Scientist: What surface does our nanobody cover on this bacterial protein, which contains an AraC-type arabinose-binding/dimerisation domain? Both chains are numbered sequentially, with no antibody scheme.

The target is: MDPVPIYTPSDWLHDATRPPAAPFGSAGRFAVPLHGGRFDRHFHDTAELWFVAEGRAKILVDGAERYVQSGDIVLTLAGDEHDFIEVYETVRGFFAESPVPPGGRGGHRHTDPGLAAGHDVPTRPLPGDFPARHGDGAARKGTA

The starting binder is: EVQLVESGGGLVQAGGSLRLSCVASGITLGYNWLAWYRQPPGNERDWVATIHEDGTSYADSVKGRFTVSRDNAKNTLYLQMNSLEPEDTATYYCWDQNLDIWGQGTLVTVSS

Predicted starting complex, target first:
């Protein structure tokens, strides 16, 4: 019996590396760095989790813009369009996807083919209404 | 060890062509956002082209002249540069956004 894999930066969980019993479609690393990070507005046939390990950004999920930061977990359901709108501190994290449903496929889907090329994610100063860091106690600037 | 290594730079006359290569080792390029940047002498690093899956995009200054592509079997990113101009003179770098790592660069000099 082969050991269950540990996936490192040199590899990721996908069809070719997935053990048959694993109930995941894929898992890997993502980043949206300051000054030149890119992202494509897209959706999947799968559900997806993002685990935000570092950074602060504004994202889009299913028509709503939201702030995210280190410690947050983002869920997107199948068909939920998502994007990175602005980056305030370099974002690094991990993603995991559900198995591809019957009749579906893996990978990014786009409402317009031109979106596949992606866009620059603007670097902006941290907005005054951005929430306090998790574990800092009371929010310092979120009152309005 | 994860590395990106550029090659294919050199001296070329205006109007000429070069193909740059960026070979990745210790990583599978798969889903990664991959880009070419260039740094002209005495200037900041400028974006040139990006590829992600099948999507590509280009800086206005290189559209129609440069083509980014990749060969996953060879774990290699390419930049085909045609109709080169003296303004294209720069050190060219490849970048993997997902890991936020850069190659060491390859120098391209376009003489008039």
């Amino acid at each position: 019996m082969d050991p269950v894999p540990i996936y490192t930066p040199s590899d990721w969980l996908h069809d070719a590396t997935r053990p048959p019993a694993a109930p995941f479609g894929s898992a890997g690393r993502f980043a949206v760095p300051l000054h030149g990070g890119r992202f494509d507005r897209h959706f999947h046939d799968t559900a997806e989790l993002w685990f935000v390990a570092e950074g602060r950004a504004k994202i889009l999920v299913d028509g709503a813009e939201r702030y995210v930061q280190s410690g947050d977990i983002v869920l997107t359901l199948a068909g939920d369009e998502h994007d990175f709108i602005e980056v305030y501190e370099t974002v690094r994290g991990f993603f995991a996807e559900s198995p591809v449903p019957p009749g579906g496929r893996g990978g990014h889907r786009h409402t317009d083919p031109g979106l596949a090329a992606g866009h620059d994610v603007p670097t902006r100063p941290l907005p005054g209404d951005f929430p306090a860091r998790h574990g800092d106690g009371a929010a310092r600037k979120g009152t309005a | 060890e994860v590395q990106l290594v550029e090659s294919g730079g050199g001296l070329v006359q205006a109007g000429g062509s070069l193909r740059l290569s960026c070979v990745a080792s210790g990583i599978t390029l798969g889903y990664n956002w991959l880009a070419w940047y260039r740094q002209p002498p005495g200037n900041e690093r400028d974006w040139v082209a990006t590829i992600h899956e099948d999507g590509t995009s280009y800086a206005d200054s290189v559209k129609g002249r440069f083509t980014v592509s990749r060969d996953n079997a060879k774990n290699t990113l390419y930049l085909q540069m045609n109709s080169l101009e003296p303004e294209d003179t720069a050190t060219y770098y490849c970048w993997d956004q997902n890991l936020d790592i850069w190659g060491q660069g390859t120098l391209v000099t376009v003489s008039s």

Colleague: It lies across the target's strand residues R29, A31 and R92, the neighbouring loop from P33 to D40, and outlying patches around W12, H108 and A117. Every structure and binding outcome here is computed rather than measured. Each trial swaps binder residues in the reference, meaning the best design so far.

Scientist: In CDR2, S57 hydrogen-bonds to the target's R38. Is S57G a good idea or a bad idea for binding?

Colleague: A good idea: predicted affinity rises, and this becomes the reference. G57 only grazes the target's A117, but the binder's H52 and D54 gain hydrogen bonds to the target backbone at A116 and H108, respectively. Glycine may let the loop settle into a better fit.

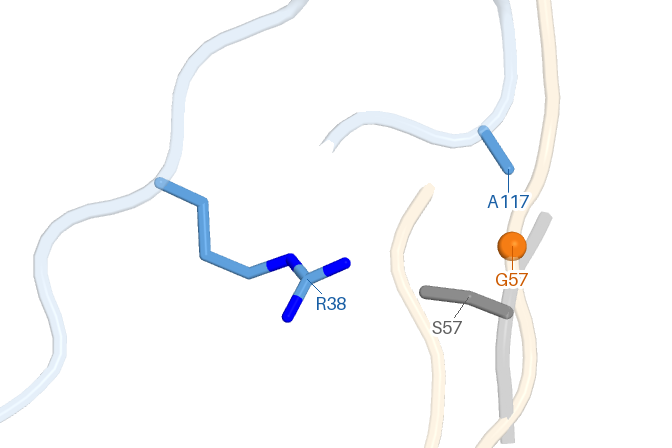
S57G near the target's R38 and A117, with the old side chain gray, the new one orange and target residues blue. Only one of the repeated predictions is pictured each time, with dashes for its possible hydrogen bonds; the description keeps to bonds found in a majority of the models.

Scientist: W33 in CDR1 rests on the target's R38, F39 and D40, while G57 skims A117. Does W33R+G57S cost us anything?

Colleague: Yes, a great deal of predicted binding. R33 forms a salt bridge with the target's D40 but leaves R38 and F39, and the pose shifts. Restoring serine undoes the earlier gain, and losing tryptophan's broad ring probably adds to the damage.

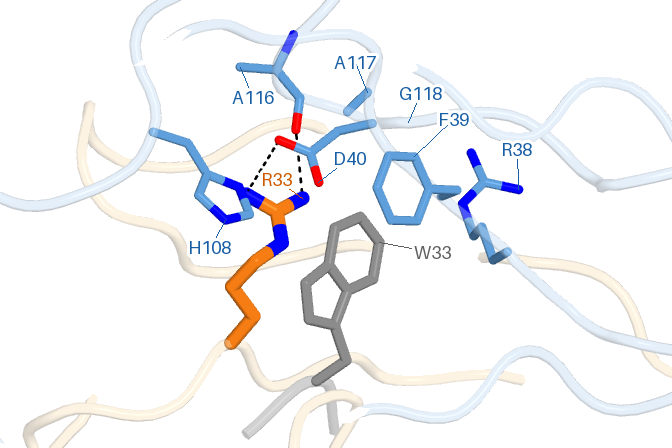
W33R with the target's R38, F39, D40 and A116.

Scientist: D54 lies against the target's H108 and bonds to its backbone. Does D54P do anything to binding at all?

Colleague: Yes, it weakens it in the prediction. Proline leans on the target's H110 and A116 instead, and the binder's H52 loses its bond to A116. The rigid ring may distort this CDR2 turn.

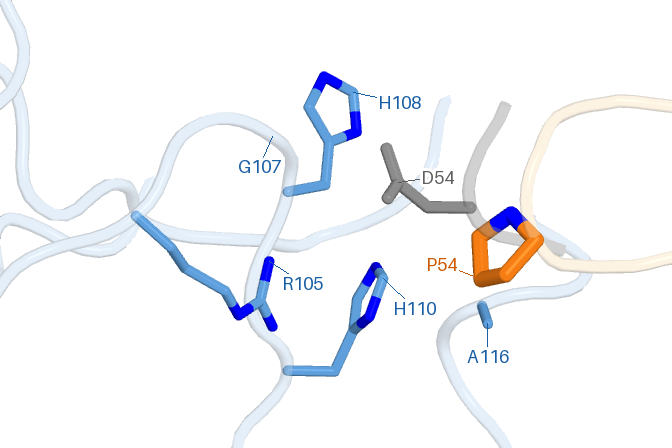
D54P beside the target's H108, H110 and A116.

Scientist: Y31 contacts the target's W12 and F95 and bonds to R29's backbone. D100, in CDR3, touches P33 and forms a salt bridge with R92. Tell me plainly whether Y31G+D100L helps or harms.

Colleague: It helps predicted binding, so both swaps enter the reference. L100 nestles against the target's A31, P33 and R92. G31 hardly reaches W12, but the binder's G30 gains a backbone hydrogen bond to it. Leucine plausibly suits that largely nonpolar patch, and glycine may free CDR1, though I can't divide the credit.

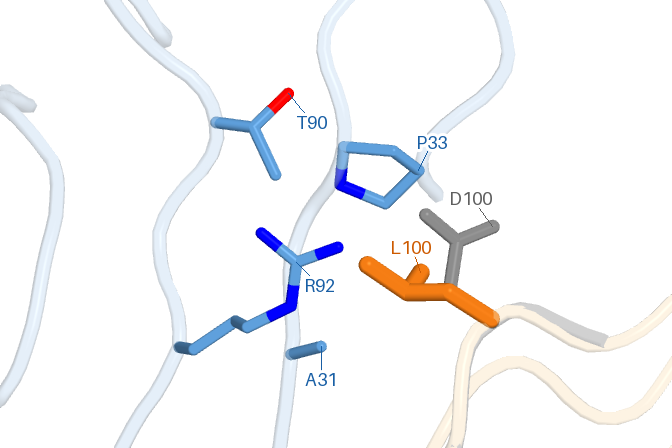
D100L among the target's A31, P33, T90 and R92.

Scientist: With L100 sitting on the target's A31, P33 and R92, is L100A a good idea or a bad one?

Colleague: A bad one. Predicted binding drops sharply, and no reliable pose emerges. There are no new contacts to trust, but alanine is probably too short to cover the patch.

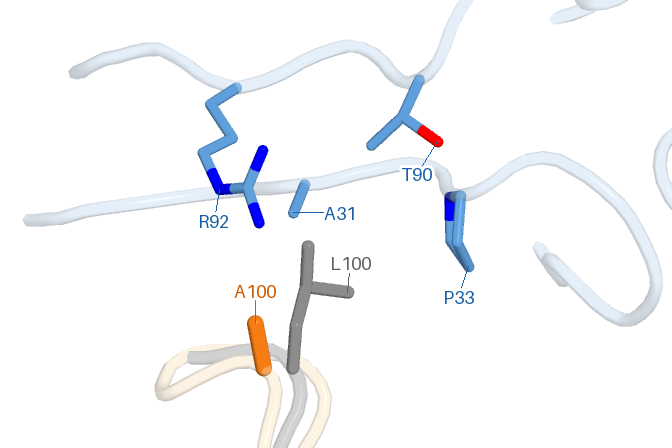
L100A laid onto the earlier design's pose, near the target's A31, P33 and R92.

Scientist: E53 has no consistent target contact. D54 now pairs with the target's R105, touches G107 and H108, and bonds to H108's backbone. Is there a cost to E53A+D54N?

Colleague: Yes, the expected loss is large. N54 keeps the backbone bond but gives up the salt bridge and packing. Over in CDR1, T28 and G30 lose their bonds to the target's S10 and W12. Removing two negative charges may shift how the binder sits, but neither swap is isolated.

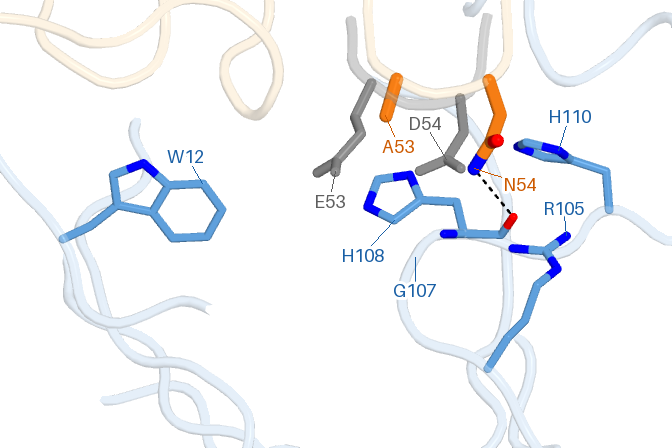
E53A+D54N with the target's R105, G107 and H108.

Scientist: Back to W33, on the target's R38, F39 and D40. Does W33Y make any difference?

Colleague: Yes, modelled binding is far weaker. The pose moves, Y33 merely brushes the target's H108, and CDR1's bonds to S10 and W12 disappear. Being aromatic seems insufficient here; tryptophan's larger double ring is probably needed to span that loop.

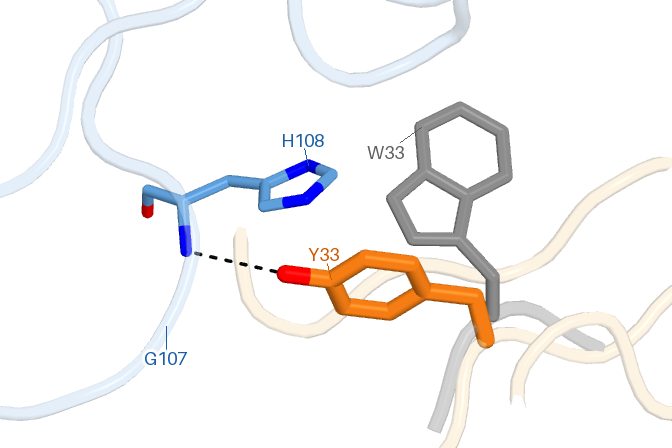
W33Y, with the old binder laid onto the new pose, near the target's G107 and H108.

Scientist: G31 makes only glancing contact with the target's W12. Does G31D help or harm?

Colleague: It harms predicted binding severely. D31 finds no steady partner, the binder repositions, and the same CDR1 bonds go. An unpaired charge, or the loss of glycine's flexibility, may keep the loop from lying along the target.

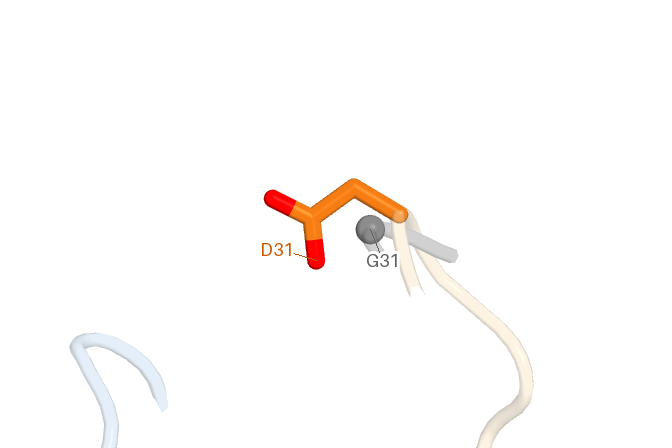
G31D, with the old binder laid onto the new pose and no target residue close enough to draw.

Scientist: H52 bonds to the backbone of the target's A116, and E53 has no regular partner. Good idea or bad idea, H52R+E53L?

Colleague: Bad idea; predicted binding falls steeply, and the complex has no dependable arrangement. Arginine might be too long for histidine's place, but without a pose I can't explain the result or single out either swap.

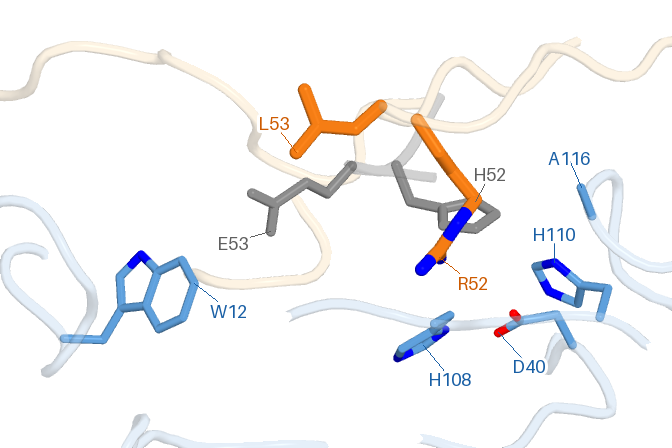
H52R+E53L with the target's D40, H108 and A116.

Scientist: G55 just skims the target's A116. Do we lose anything with G55A?

Colleague: Yes, binding is expected to weaken. A55 presses on A116, but the binder's H52 loses its bond there and D54 loses its salt bridge to R105. Even a methyl group seems enough to nudge this turn out of place.

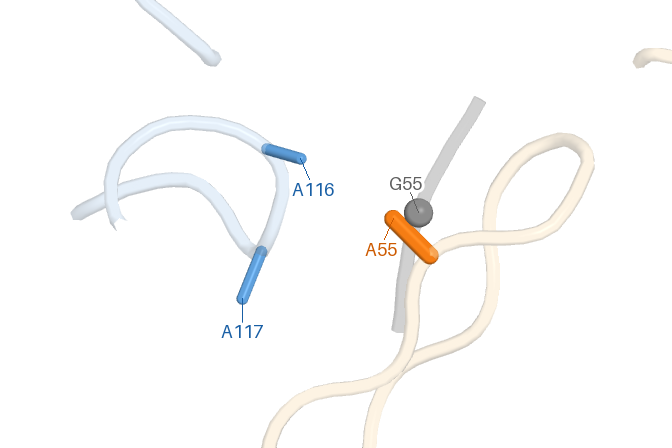
G55A next to the target's A116 and A117.

Scientist: G31 grazes the target's W12, while D54 engages R105, G107 and H108. Does G31S+D54E change binding at all?

Colleague: Yes, it greatly weakens it in the model. E54 keeps the salt bridge and touches H108 and H110, but lacks the backbone bond. S31 still only grazes W12, and CDR1 loses backbone bonds to S10 and W12. That echoes G31D, so losing glycine may matter, though the longer acid could contribute too.

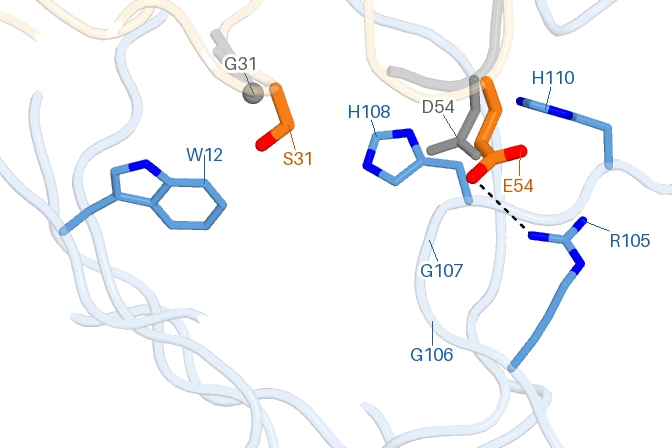
G31S+D54E with the target's W12, R105, H108 and H110.

Scientist: Take L100 again, against the target's A31, P33 and R92. Plainly, does L100Y help or harm?

Colleague: It harms predicted binding heavily, leaving no credible pose. With alanine faring poorly too, I infer that the patch suits a medium-sized aliphatic side chain, and that tyrosine is too bulky or the wrong shape.

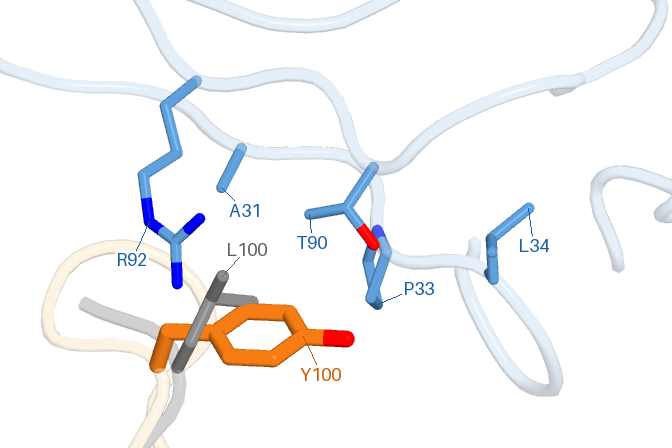
L100Y laid onto the earlier design's pose, near the target's A31, P33, L34 and R92.

Scientist: G30 bonds through its backbone to the target's W12, and D54 holds R105, G107 and H108. Is G30I+D54G a good idea or a bad one?

Colleague: A good one: computed affinity rises, and the reference takes both swaps. I30 keeps the W12 bond, while the binder's T28 gains contact with D11 and loses one bond to S10. G54 only brushes H108, H110 and A116, so the salt bridge is dispensable in this combination. Glycine may relax the turn, or isoleucine may steady CDR1; the contacts don't settle it.

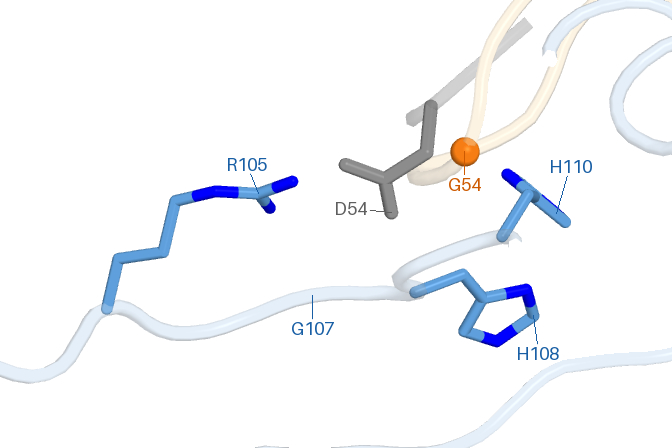
D54G near the target's R105, G107, H108 and H110.

Scientist: G54 lightly touches the target's H108, H110 and A116, and G57 does the same at A117. Does G54M+G57N cost us binding?

Colleague: Yes, a lot, by the prediction. M54 finds no lasting contact, and N57 only skims R38, A117 and G118. The binder's H52 lets go of D40 and A116, and T28 loses its backbone bond to S10. Replacing two glycines probably restricts CDR2 while adding little useful contact.

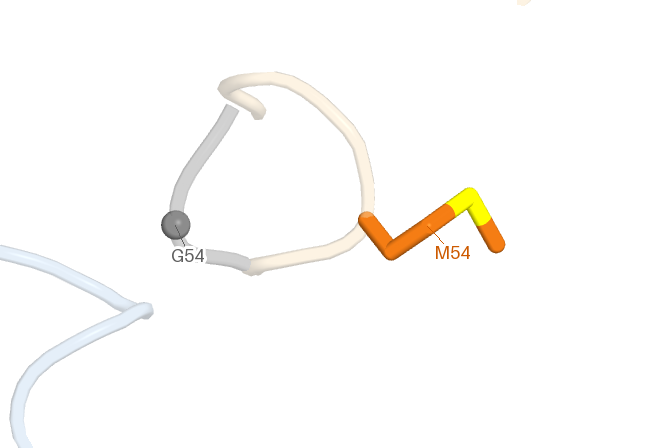
G54M, with the old binder laid onto the new pose and no target residue near enough to draw.

Scientist: N32 is just within reach of the target's W12. H52 rests on D40 and bonds to A116's backbone. Does N32V+H52K do anything?

Colleague: Yes, predicted binding is much weaker. K52 keeps both contacts and even adds a salt bridge to D40, while V32 still hardly touches W12. However, the binder's T28 and I30 lose their backbone bonds to S10 and W12. Disturbing CDR1 may outweigh the new charge pair, and either swap could be responsible.

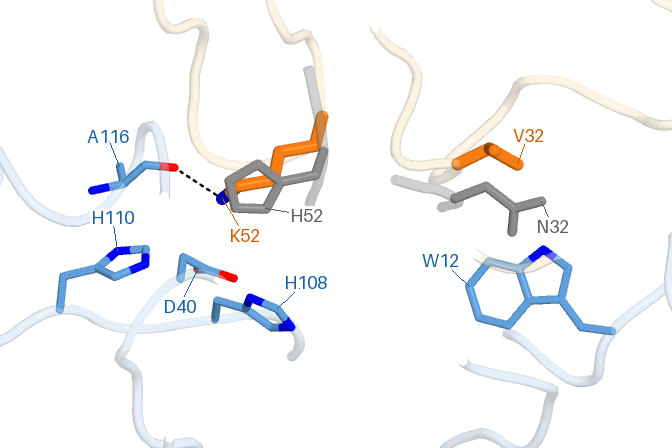
N32V+H52K with the target's W12, D40 and A116.

Scientist: With H52 on the target's D40 and A116, and G54 grazing H108, H110 and A116, tell me whether H52F+G54Y helps or harms.

Colleague: It harms, with a large computed drop. F52 touches A116 but loses the hydrogen bond and the D40 contact, while Y54 lies against R105 and G107. In CDR3, N98 and L99 lose their hold on the target's R29. Phenylalanine lacks histidine's polar nitrogens, and two bulky rings may displace the binder.

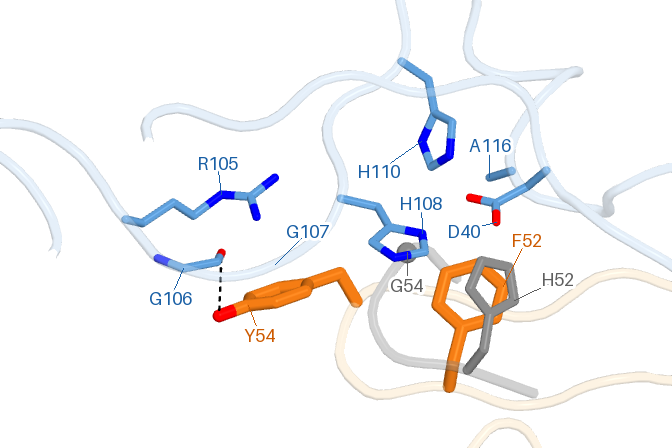
H52F+G54Y with the target's D40, R105, G107 and A116.

Scientist: T28 touches the target's S10 and D11 and bonds backbone to backbone with S10. G57 skims A117. Is T28L+G57M a good or bad idea?

Colleague: Bad; modelled binding drops. L28 moves onto D11 and W12, abandoning S10. M57 settles against R38 and A117, but the binder's framework Y37 loses its bond to the target's G36 backbone. The added packing apparently doesn't repay the lost hydrogen bonds.

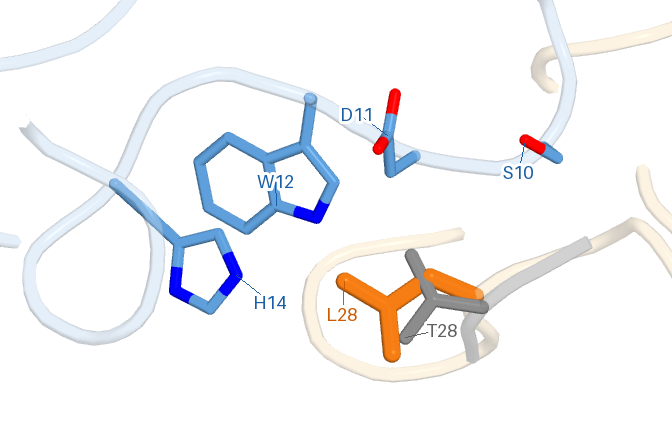
T28L beside the target's S10, D11, W12 and H14.

Scientist: G26 brushes the target's P9 and S10, and I30 has its backbone bond to W12. Is there any cost to G26H+I30Y?

Colleague: No cost; predicted binding holds about steady, so the reference stays. H26 bonds through its backbone to S10. Y30 keeps the W12 bond and lies against W12 and H14, while the binder's T28 loses contact with D11. This edge seems tolerant of larger side chains, with gains and losses roughly cancelling.

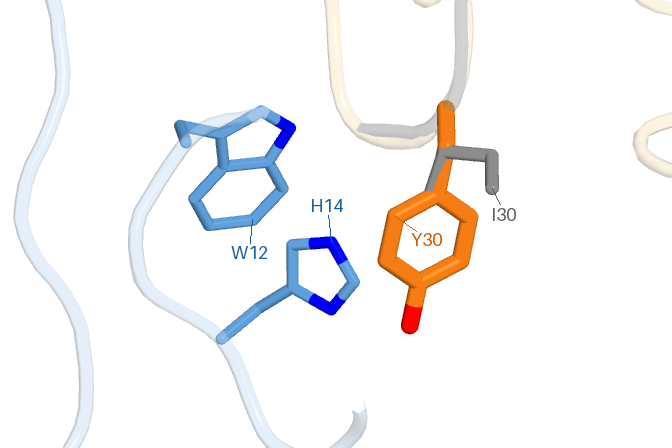
I30Y against the target's W12 and H14.

Scientist: Which design comes out best overall?

Colleague: The one carrying G30I+Y31G+D54G+S57G+D100L. It is predicted to bind far better than the start, with a confidently modelled interface.

Its sequence is: EVQLVESGGGLVQAGGSLRLSCVASGITLIGNWLAWYRQPPGNERDWVATIHEGGTGYADSVKGRFTVSRDNAKNTLYLQMNSLEPEDTATYYCWDQNLLIWGQGTLVTVSS

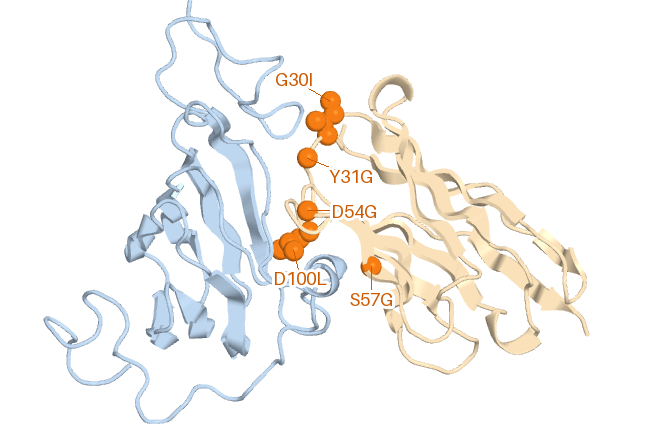
The whole final complex, with the target pale blue, the binder pale orange and side chains that differ from the start as orange spheres.

Scientist: So what does this target want from a binder?

Colleague: The predictions favor tryptophan at binder position 33, spanning the target's R38, F39 and D40, and leucine at 100, covering A31, P33 and R92. Around them, the binder's W47 rests on R38, and I27 and L99 rest on P9. Polar side chains reach the target backbone: Y37 to G36, H52 to A116, Q97 to A31 and R38, and N98 to R29. Of those, only H52 is varied, always alongside another swap.

They also favor CDR1 lying close enough for T28 and I30 to make backbone bonds to the target's S10 and W12, and glycine at binder positions 31, 55 and 57. Glycine suits 54 too, though that evidence comes from a paired swap.

Avoid shrinking W33, putting a tiny or aromatic residue at 100, and stiffening or crowding the CDR2 turn. An extra salt bridge or more packing is no assurance of better predicted binding, especially when it comes at the expense of those hydrogen bonds to the target backbone.